User: The target is a transcriptional regulator from Halobacteria, possibly just one domain of it: MDSDAERTLLAVLRDREATTVTTLAETLDAHPITIDRRCYELQRDGYIRQPSKGVYAITDAGEDRLETHVNEG

The starting binder is a 122-residue nanobody: DVQLVESGGGSVQAGGSLRLSCAASGRTSSINAMAWFRQAPGKEREFVVAILLSARVASYADSVKGRFTISVDNAKDTVYLQMNSLKPEDTAVYYCAAAEHFSRPASGYGYWGLGTQVTVSS

Folding the sequences together gives this model.
């Protein structure tokens, strides 16, 4: 997953709190399969968690990762 | 209520640059996303760019990446669109939109400006 896609997904999750794959797909105008794959990768890396099936929320590590992206440059 | 006023549109030769502005006024405290859309004659409205103001994270349409840059003032009441390397296909009415939440689809935006014309001649 590229840096822009990661940054945008984390930012949307921070802004919307716990959010479904369906809402993320609509918000980002992306196919749900693409969102599922990105969420799997971010969860594997500890940046998001799944408080219930199909619902994702950003972790403290994810918020730290987002701040690194925003402050690069 | 929120009011959006676009400015900075005009005519330019291909390869040129323009800078659009969108000033938000009214009850803006809940606005956390702003976007630019465009519509050419006979075409549907097209996403250009959106920014999530709290994170200052922007998402661009593929057709404008590397040429267009969105920015925001410190008060987050005004957003700008710097349009470089303009092409005739960028010719359109450009609309500013605002919402509480970030969205790429136009349906996610509840407040809209009246638009500003951009014309790019070959």
């Amino acid at each position: 997953m590229d840096s822009d896609a990661e940054r945008t997904l984390l930012a949307v999750l921070r802004d919307r709190e716990a959010t479904t794959v369906t809402t993320l797909a609509e918000t980002l105008d992306a196919h749900p399969i693409t969102i599922d794959r990105r969420c799997y990768e971010l969860q594997r890396d500890g940046y998001i968690r799944q408080p219930s099936k199909g619902v994702y929320a950003i972790t403290d590590a994810g918020e730290d990762r987002l701040e690194t992206h925003v402050n690069e440059g | 209520d929120v009011q959006l006023v676009e400015s900075g549109g005009g005519s330019v030769q291909a390869g040129g640059s323009l800078r659009l502005s969108c000033a938000a006024s009214g009850r803006t405290s809940s606005i956390n996303a702003m976007a630019w859309f465009r519509q050419a004659p006979g075409k549907e409205r097209e996403f250009v760019v959106a920014i999530l103001l709290s994170a200052r994270v922007a998402s661009y349409a593929d057709s404008v990446k590397g040429r267009f840059t969105i920015s925001v003032d410190n008060a987050k009441d005004t957003v700008y669109l710097q349009m470089n390397s303009l092409k005739p296909e960028d010719t359109a009415v450009y609309y500013c939109a605002a919402a509480e939440h970030f969205s790429r689809p136009a349906s996610g935006y509840g407040y809209w400006g009246l638009g500003t014309q951009v014309t790019v001649s070959s």

Where do they meet?

Reply: On a largely helical face of the target. Binder CDR2 lies against target R7, T8, A11 and D15, while CDR3 reaches target T8, V12, D15, R16 and T27 to D29. Numbering is sequential along each chain, with no antibody scheme. All structures and binding outcomes here come from computation, not experiment.

User: In CDR2, binder S54 grazes target R14 and D15, and binder A55 grazes target A11, R14 and V70. Does S54P with A55Y improve binding, or is it a liability?

Reply: It's a predicted liability. Y55 hydrogen-bonds to target R14 and rests against L66 and V70, but P54 has no steady contact, and binder N32 loses its hydrogen bond to target D15. Either the rigid proline or the bulky tyrosine may unsettle the loop.

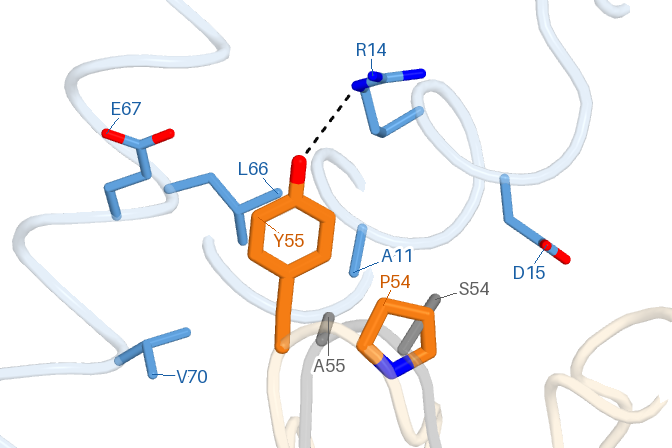
A55Y and S54P near target R14, D15, L66 and V70, with old side chains gray, new ones orange and target residues blue. Dashes in these pictures mark polar contacts in a single prediction; a bond that most other predictions lack is treated as absent in the text.

User: Binder S103, in CDR3, only brushes target T27. Were the binder to carry S103D, how would it fare?

Reply: Likely far worse than the starting design, with no reliable pose. The carboxylate may be repelled by nearby acidic target residues such as E26.

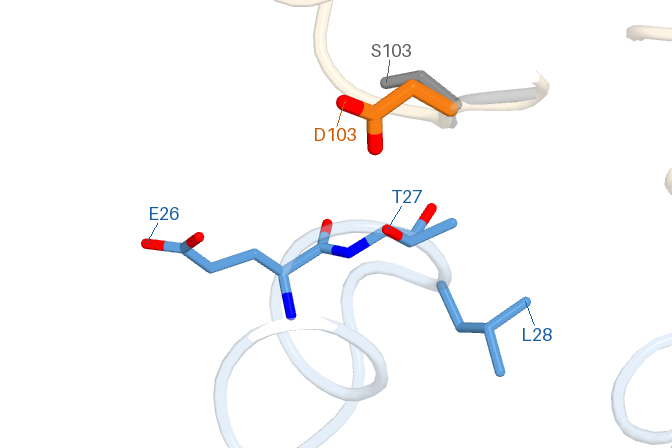
S103D overlaid on the earlier pose, beside target E26, T27 and L28.

User: Binder F102 rests on target T8 and V12. What does F102L do to affinity?

Reply: It reduces predicted affinity. L102 leaves that patch and merely skims target R16, T27 and L28. Binder R104 gains a hydrogen bond to the target's L28 backbone, but that apparently can't replace the ring's broad nonpolar contact.

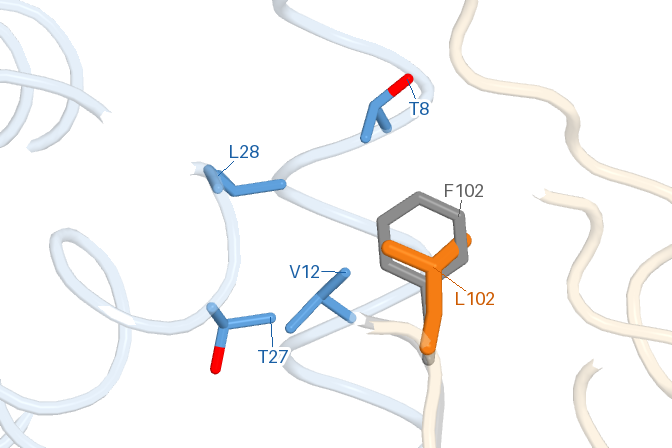
F102L with target T8, V12, T27 and L28.

User: Binder H101 hydrogen-bonds to target D15 and leans on R16. How does a variant with H101Y and S54T, at that lightly touching serine, fare?

Reply: It fares worse in the predictions. Y101 keeps the R16 contact but loses the hydrogen bond, and T54 holds nothing steadily. Binder L52 and F102 pick up target V12 and T27 respectively, yet the lost bond to D15 may matter more.

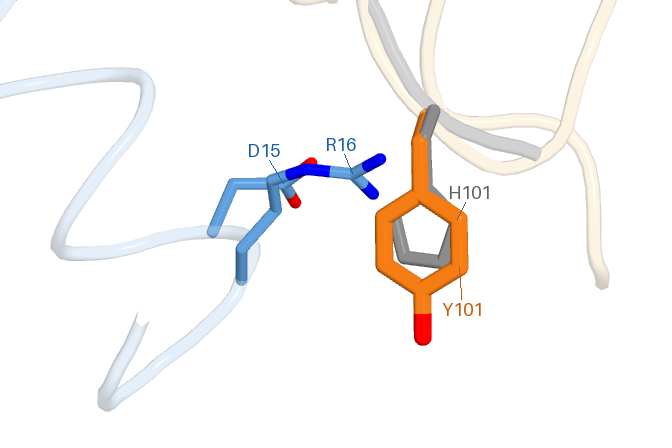
H101Y beside target D15 and R16.

User: Binder R104 forms a backbone-to-backbone hydrogen bond with target T27 and lies against L28 and D29. True or false: R104F, with F102E at the ring covering target T8 and V12, would cost binding.

Reply: True, predicted binding falls sharply, and no dependable pose emerges. A charge on that largely nonpolar patch is a plausible cause, though R104F may contribute.

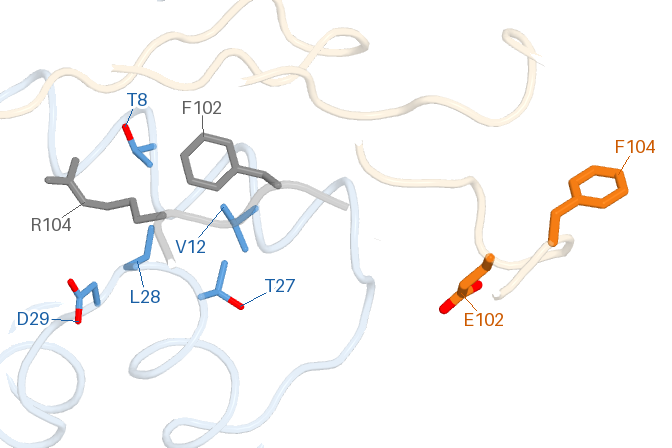
F102E and R104F overlaid on the earlier pose, near target T8, V12, T27, L28 and D29.

User: Binder S59, in CDR2, grazes target T8. What happens if we go with S59V plus H101F, again replacing the histidine bonded to target D15?

Reply: Predicted binding gets weaker. V59 settles on target T8, and F101 lies against D15 and R16 without a hydrogen bond. Binder S54 now bonds to D15, but among other shifts, binder F102 slips off T8 toward T27. Both variants with a six-membered ring at 101 lose ground, hinting that this position needs a well-placed donor.

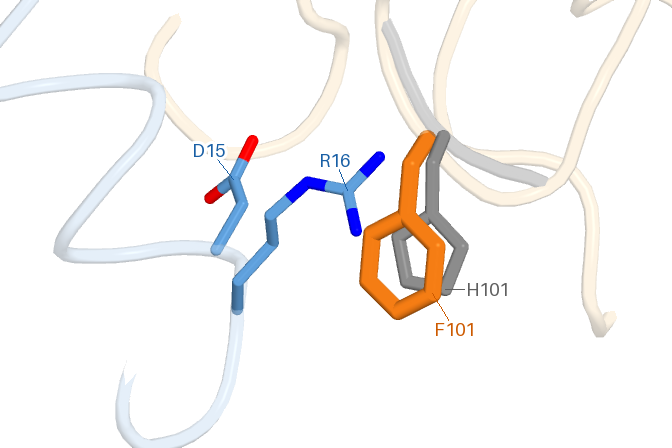
H101F beside target D15 and R16.

User: Binder E100 has only a glancing contact with target D15, as binder S59 does with T8. Do S59D and E100D help or hurt?

Reply: They are predicted to hurt, and the binder adopts a different pose. D59 has no steady partner, and D100 just brushes target Y40. The added negative charge may suit this acidic target poorly, but the move obscures each substitution's role.

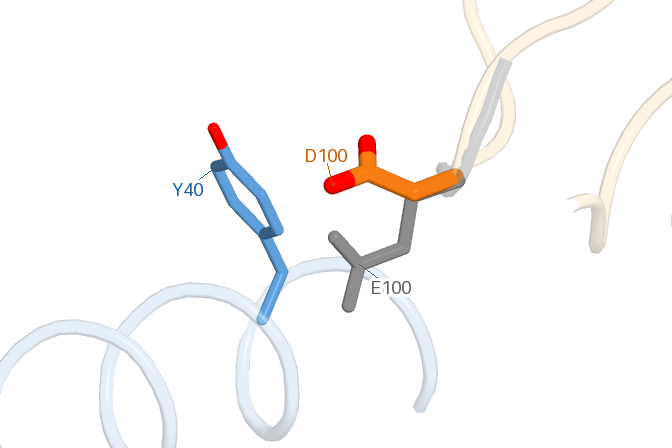
E100D near target Y40, with the old binder overlaid on the new pose.

User: Binder L52 sits on target A11 and D15, and S103 grazes target T27. How would a binder carrying L52F and S103Y fare?

Reply: Likely better than the start, so this becomes the current lead. F52 covers target V12 as well as A11 and D15, and Y103 hydrogen-bonds to target R16. Both larger side chains seem to reach surface their predecessors miss, though the credit can't be divided.

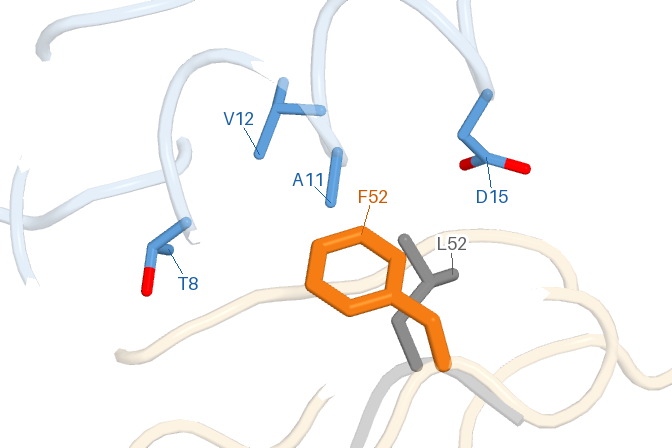
L52F against target T8, A11, V12 and D15.

User: Binder N32, in CDR1, hydrogen-bonds to target D15. What does N32S do to affinity?

Reply: It raises predicted affinity and joins the current lead. S32 gives up the hydrogen bond and scarcely reaches D15, so the contacts don't explain the gain.

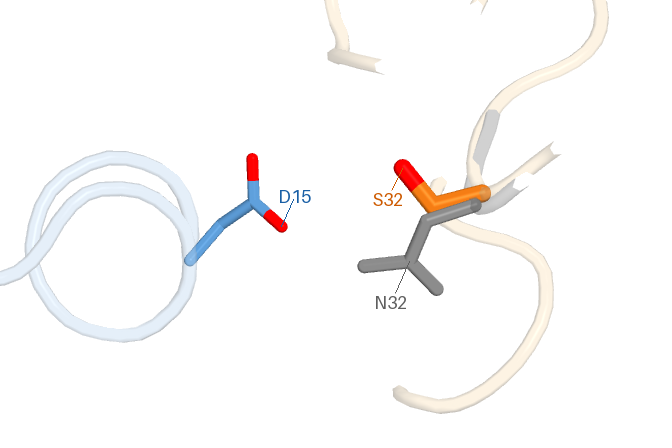
N32S near target D15.

User: Binder A55 skims target R14 and V70, while H101 still bonds to target D15 and leans on R16. How does the A55M and H101R variant compare with the current lead?

Reply: It fares far better in the predictions, and both substitutions carry forward. M55 lies on target A11 and D15. R101 forms a salt bridge with D15 and a hydrogen bond to its backbone, while still resting on target R16 despite their like charges. Binder Y103 also gains target T27, and framework K65 gains target D4. Charge pairing and added packing could both contribute.

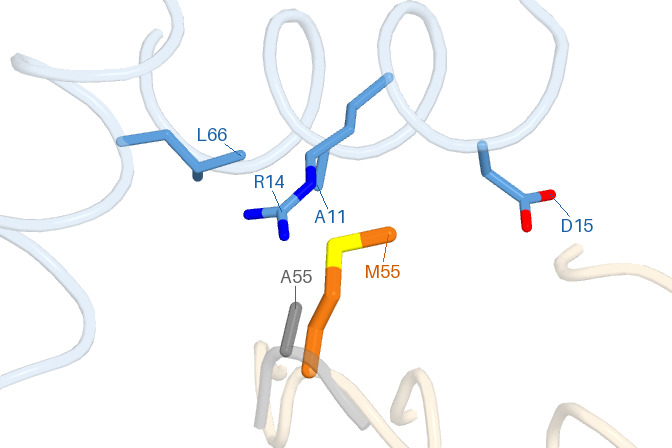
A55M among target A11, R14, D15 and L66.

User: Binder R104 bonds to the backbone of target T27 and L28, and binder P105 rests on target D29. True or false: R104D with P105K would cost binding.

Reply: True, the predicted loss is large, with no trustworthy pose. An aspartate near target E26 and D29 may be repelled, and removing the proline may loosen the loop.

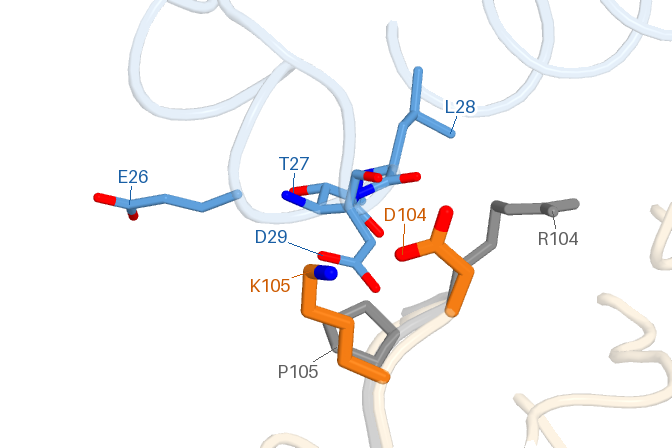
R104D and P105K overlaid on the earlier pose, beside target E26 to D29.

User: Binder V57 contacts target R7 and A11. What happens if we go with V57I?

Reply: Nothing really; predicted binding is roughly unchanged, and the current lead keeps valine. I57 holds both contacts and adds target L66 and V70, so there seems to be room for the extra carbon but little reward.

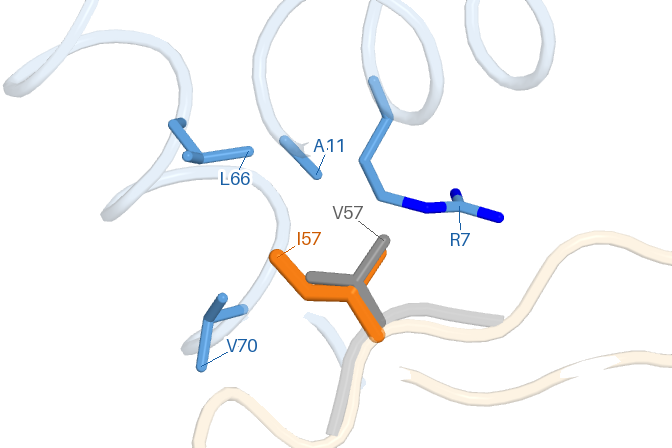
V57I with target R7, A11, L66 and V70.

User: Binder F52 covers target A11, V12 and D15, and P105 sits on target D29. Is F52L with P105K an improvement or a liability?

Reply: A predicted liability. L52 loses target V12, a likely cause, while K105 stays against D29 without forming a salt bridge. Since a pose survives with K105 here, R104D looks the likelier disruptor in the earlier pair.

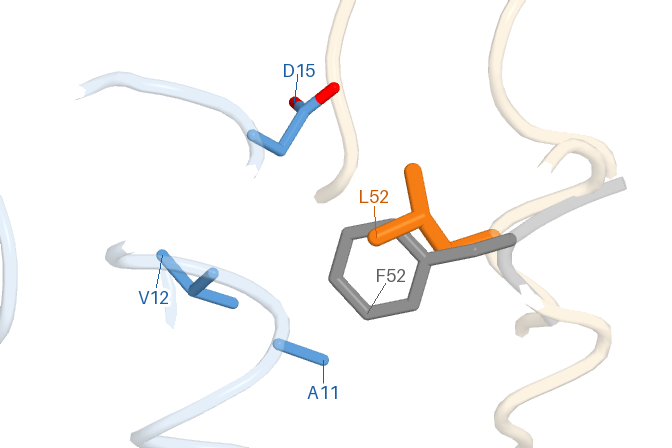
F52L against target A11, V12 and D15.

User: Were F52V alone to replace that ring on target A11, V12 and D15, how would the binder fare?

Reply: Likely far worse than the current lead. V52 touches only D15, and binder K65 loses target D4. This single substitution suggests that position 52 needs enough reach to cover the nonpolar A11 and V12.

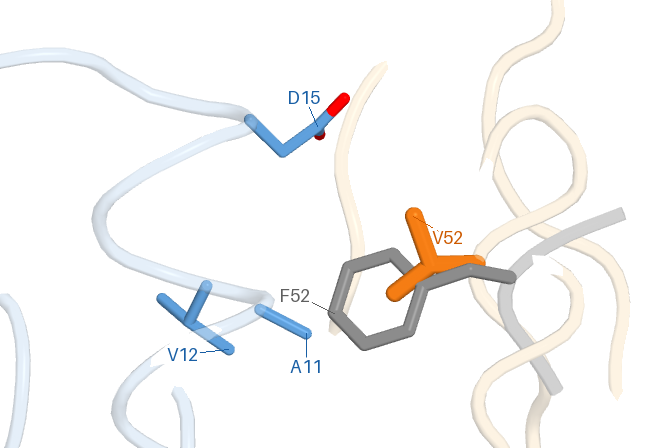
F52V facing target A11, V12 and D15.

User: Binder V57 lies on target R7 and A11, and R101 grips target D15. What do V57A and R101K do to affinity?

Reply: They greatly reduce predicted affinity. A57 only skims target A11 and V70. K101 loses both links to D15 yet stays near the positive target R16. Binder F102 gains a backbone hydrogen bond to R16, while Y103 loses its bond there. Lysine apparently can't reproduce arginine's bonding geometry, though the lost packing at 57 may also count.

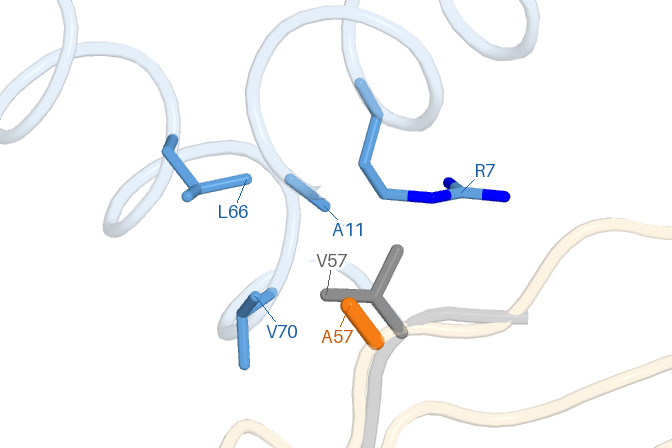
V57A with target R7, A11, L66 and V70.

User: Binder Y103 bonds to target R16 and rests on T27, while F52 spans target A11, V12 and D15. How does the F52K and Y103S variant fare?

Reply: Far worse in the predictions, with no credible pose. It removes two aromatic contacts at once and probably puts a charge over nonpolar surface.

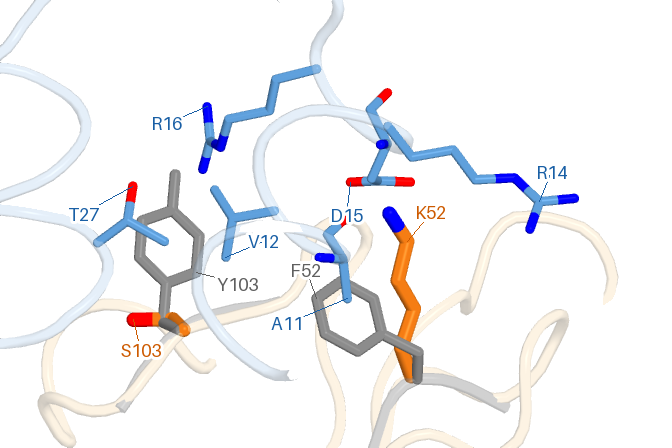
F52K and Y103S overlaid on the earlier pose, near target A11, V12, D15, R16 and T27.

User: True or false: F52Y and P105Y, replacing the ring over target A11, V12 and D15 and the proline on target D29, would cost binding.

Reply: True, predicted binding drops steeply. Y52 keeps its contacts and even hydrogen-bonds to D15, while Y105 shifts to target T27. However, binder M55 loses target D15, K65 loses D4, and F102 loses V12. Either tyrosine could be nudging the interface out of place.

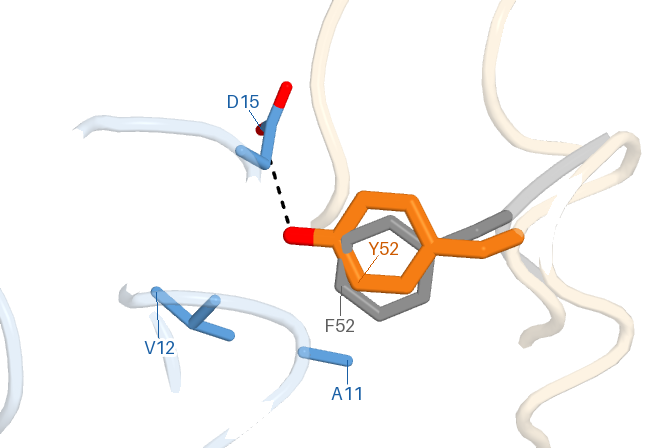
F52Y against target A11, V12 and D15.

User: Binder R104 lies against target L28 and bonds to the backbone of T27 and L28. What happens if we go with R104I?

Reply: Predicted binding stays about level, and the current lead keeps arginine. I104 loses the bond to L28 but retains the backbone pairing with T27 and rests on L28 and D29. That pairing and the packing seem to matter more than positive charge.

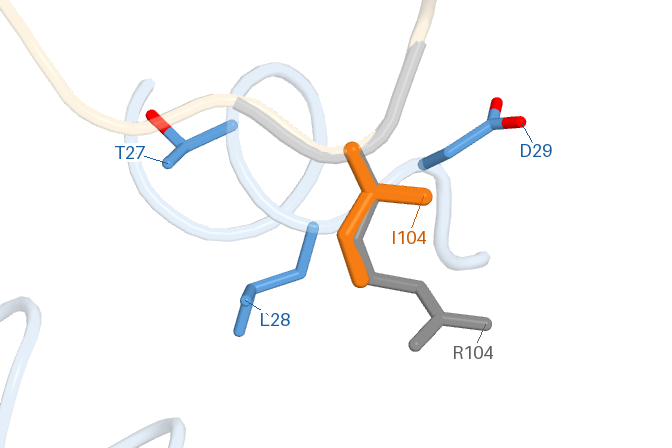
R104I beside target T27, L28 and D29.

User: Which design comes out best overall?

Reply: The one carrying N32S, L52F, A55M, H101R and S103Y, predicted to bind far better than the start, with a confidently modelled interface: DVQLVESGGGSVQAGGSLRLSCAASGRTSSISAMAWFRQAPGKEREFVVAIFLSMRVASYADSVKGRFTISVDNAKDTVYLQMNSLKPEDTAVYYCAAAERFYRPASGYGYWGLGTQVTVSS

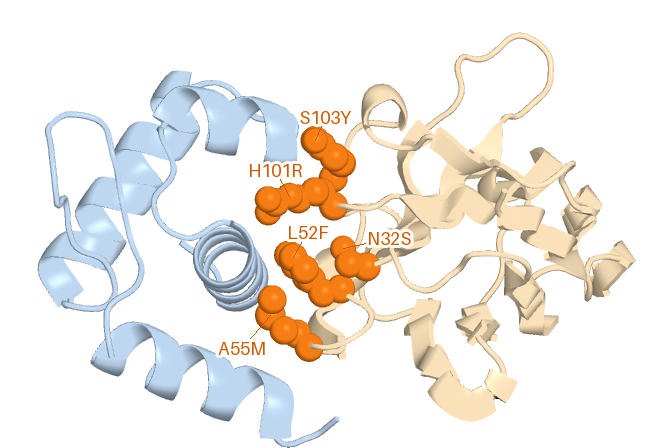
The final complex, with the target pale blue, the binder pale orange and side chains that differ from the start as orange spheres.

User: What does this target want from a binder?

Reply: The predictions favor phenylalanines at binder 52 and 102, covering the helical patch of target T8, A11 and V12, with methionine at 55 and valine or isoleucine at 57 alongside. They favor arginine at 101 to engage target D15, tyrosine at 103 to reach R16, and serine over asparagine at 32. The benefits at 55, 101 and 103 are inferred from paired substitutions.

Binder 104 pairs its backbone with target T27 and accepts arginine or isoleucine, while proline remains the safest choice at 105. At the edge, the modelled complex has binder K65 forming salt bridges with target D2 and D4, and the binder's A58 backbone bonding to target R7.

The predictions disfavor smaller side chains at 52 and 102, and every variant that introduces an acidic residue at 102, 103 or 104. Extra contacts alone are a poor guide, since several variants gain some and still lose predicted binding.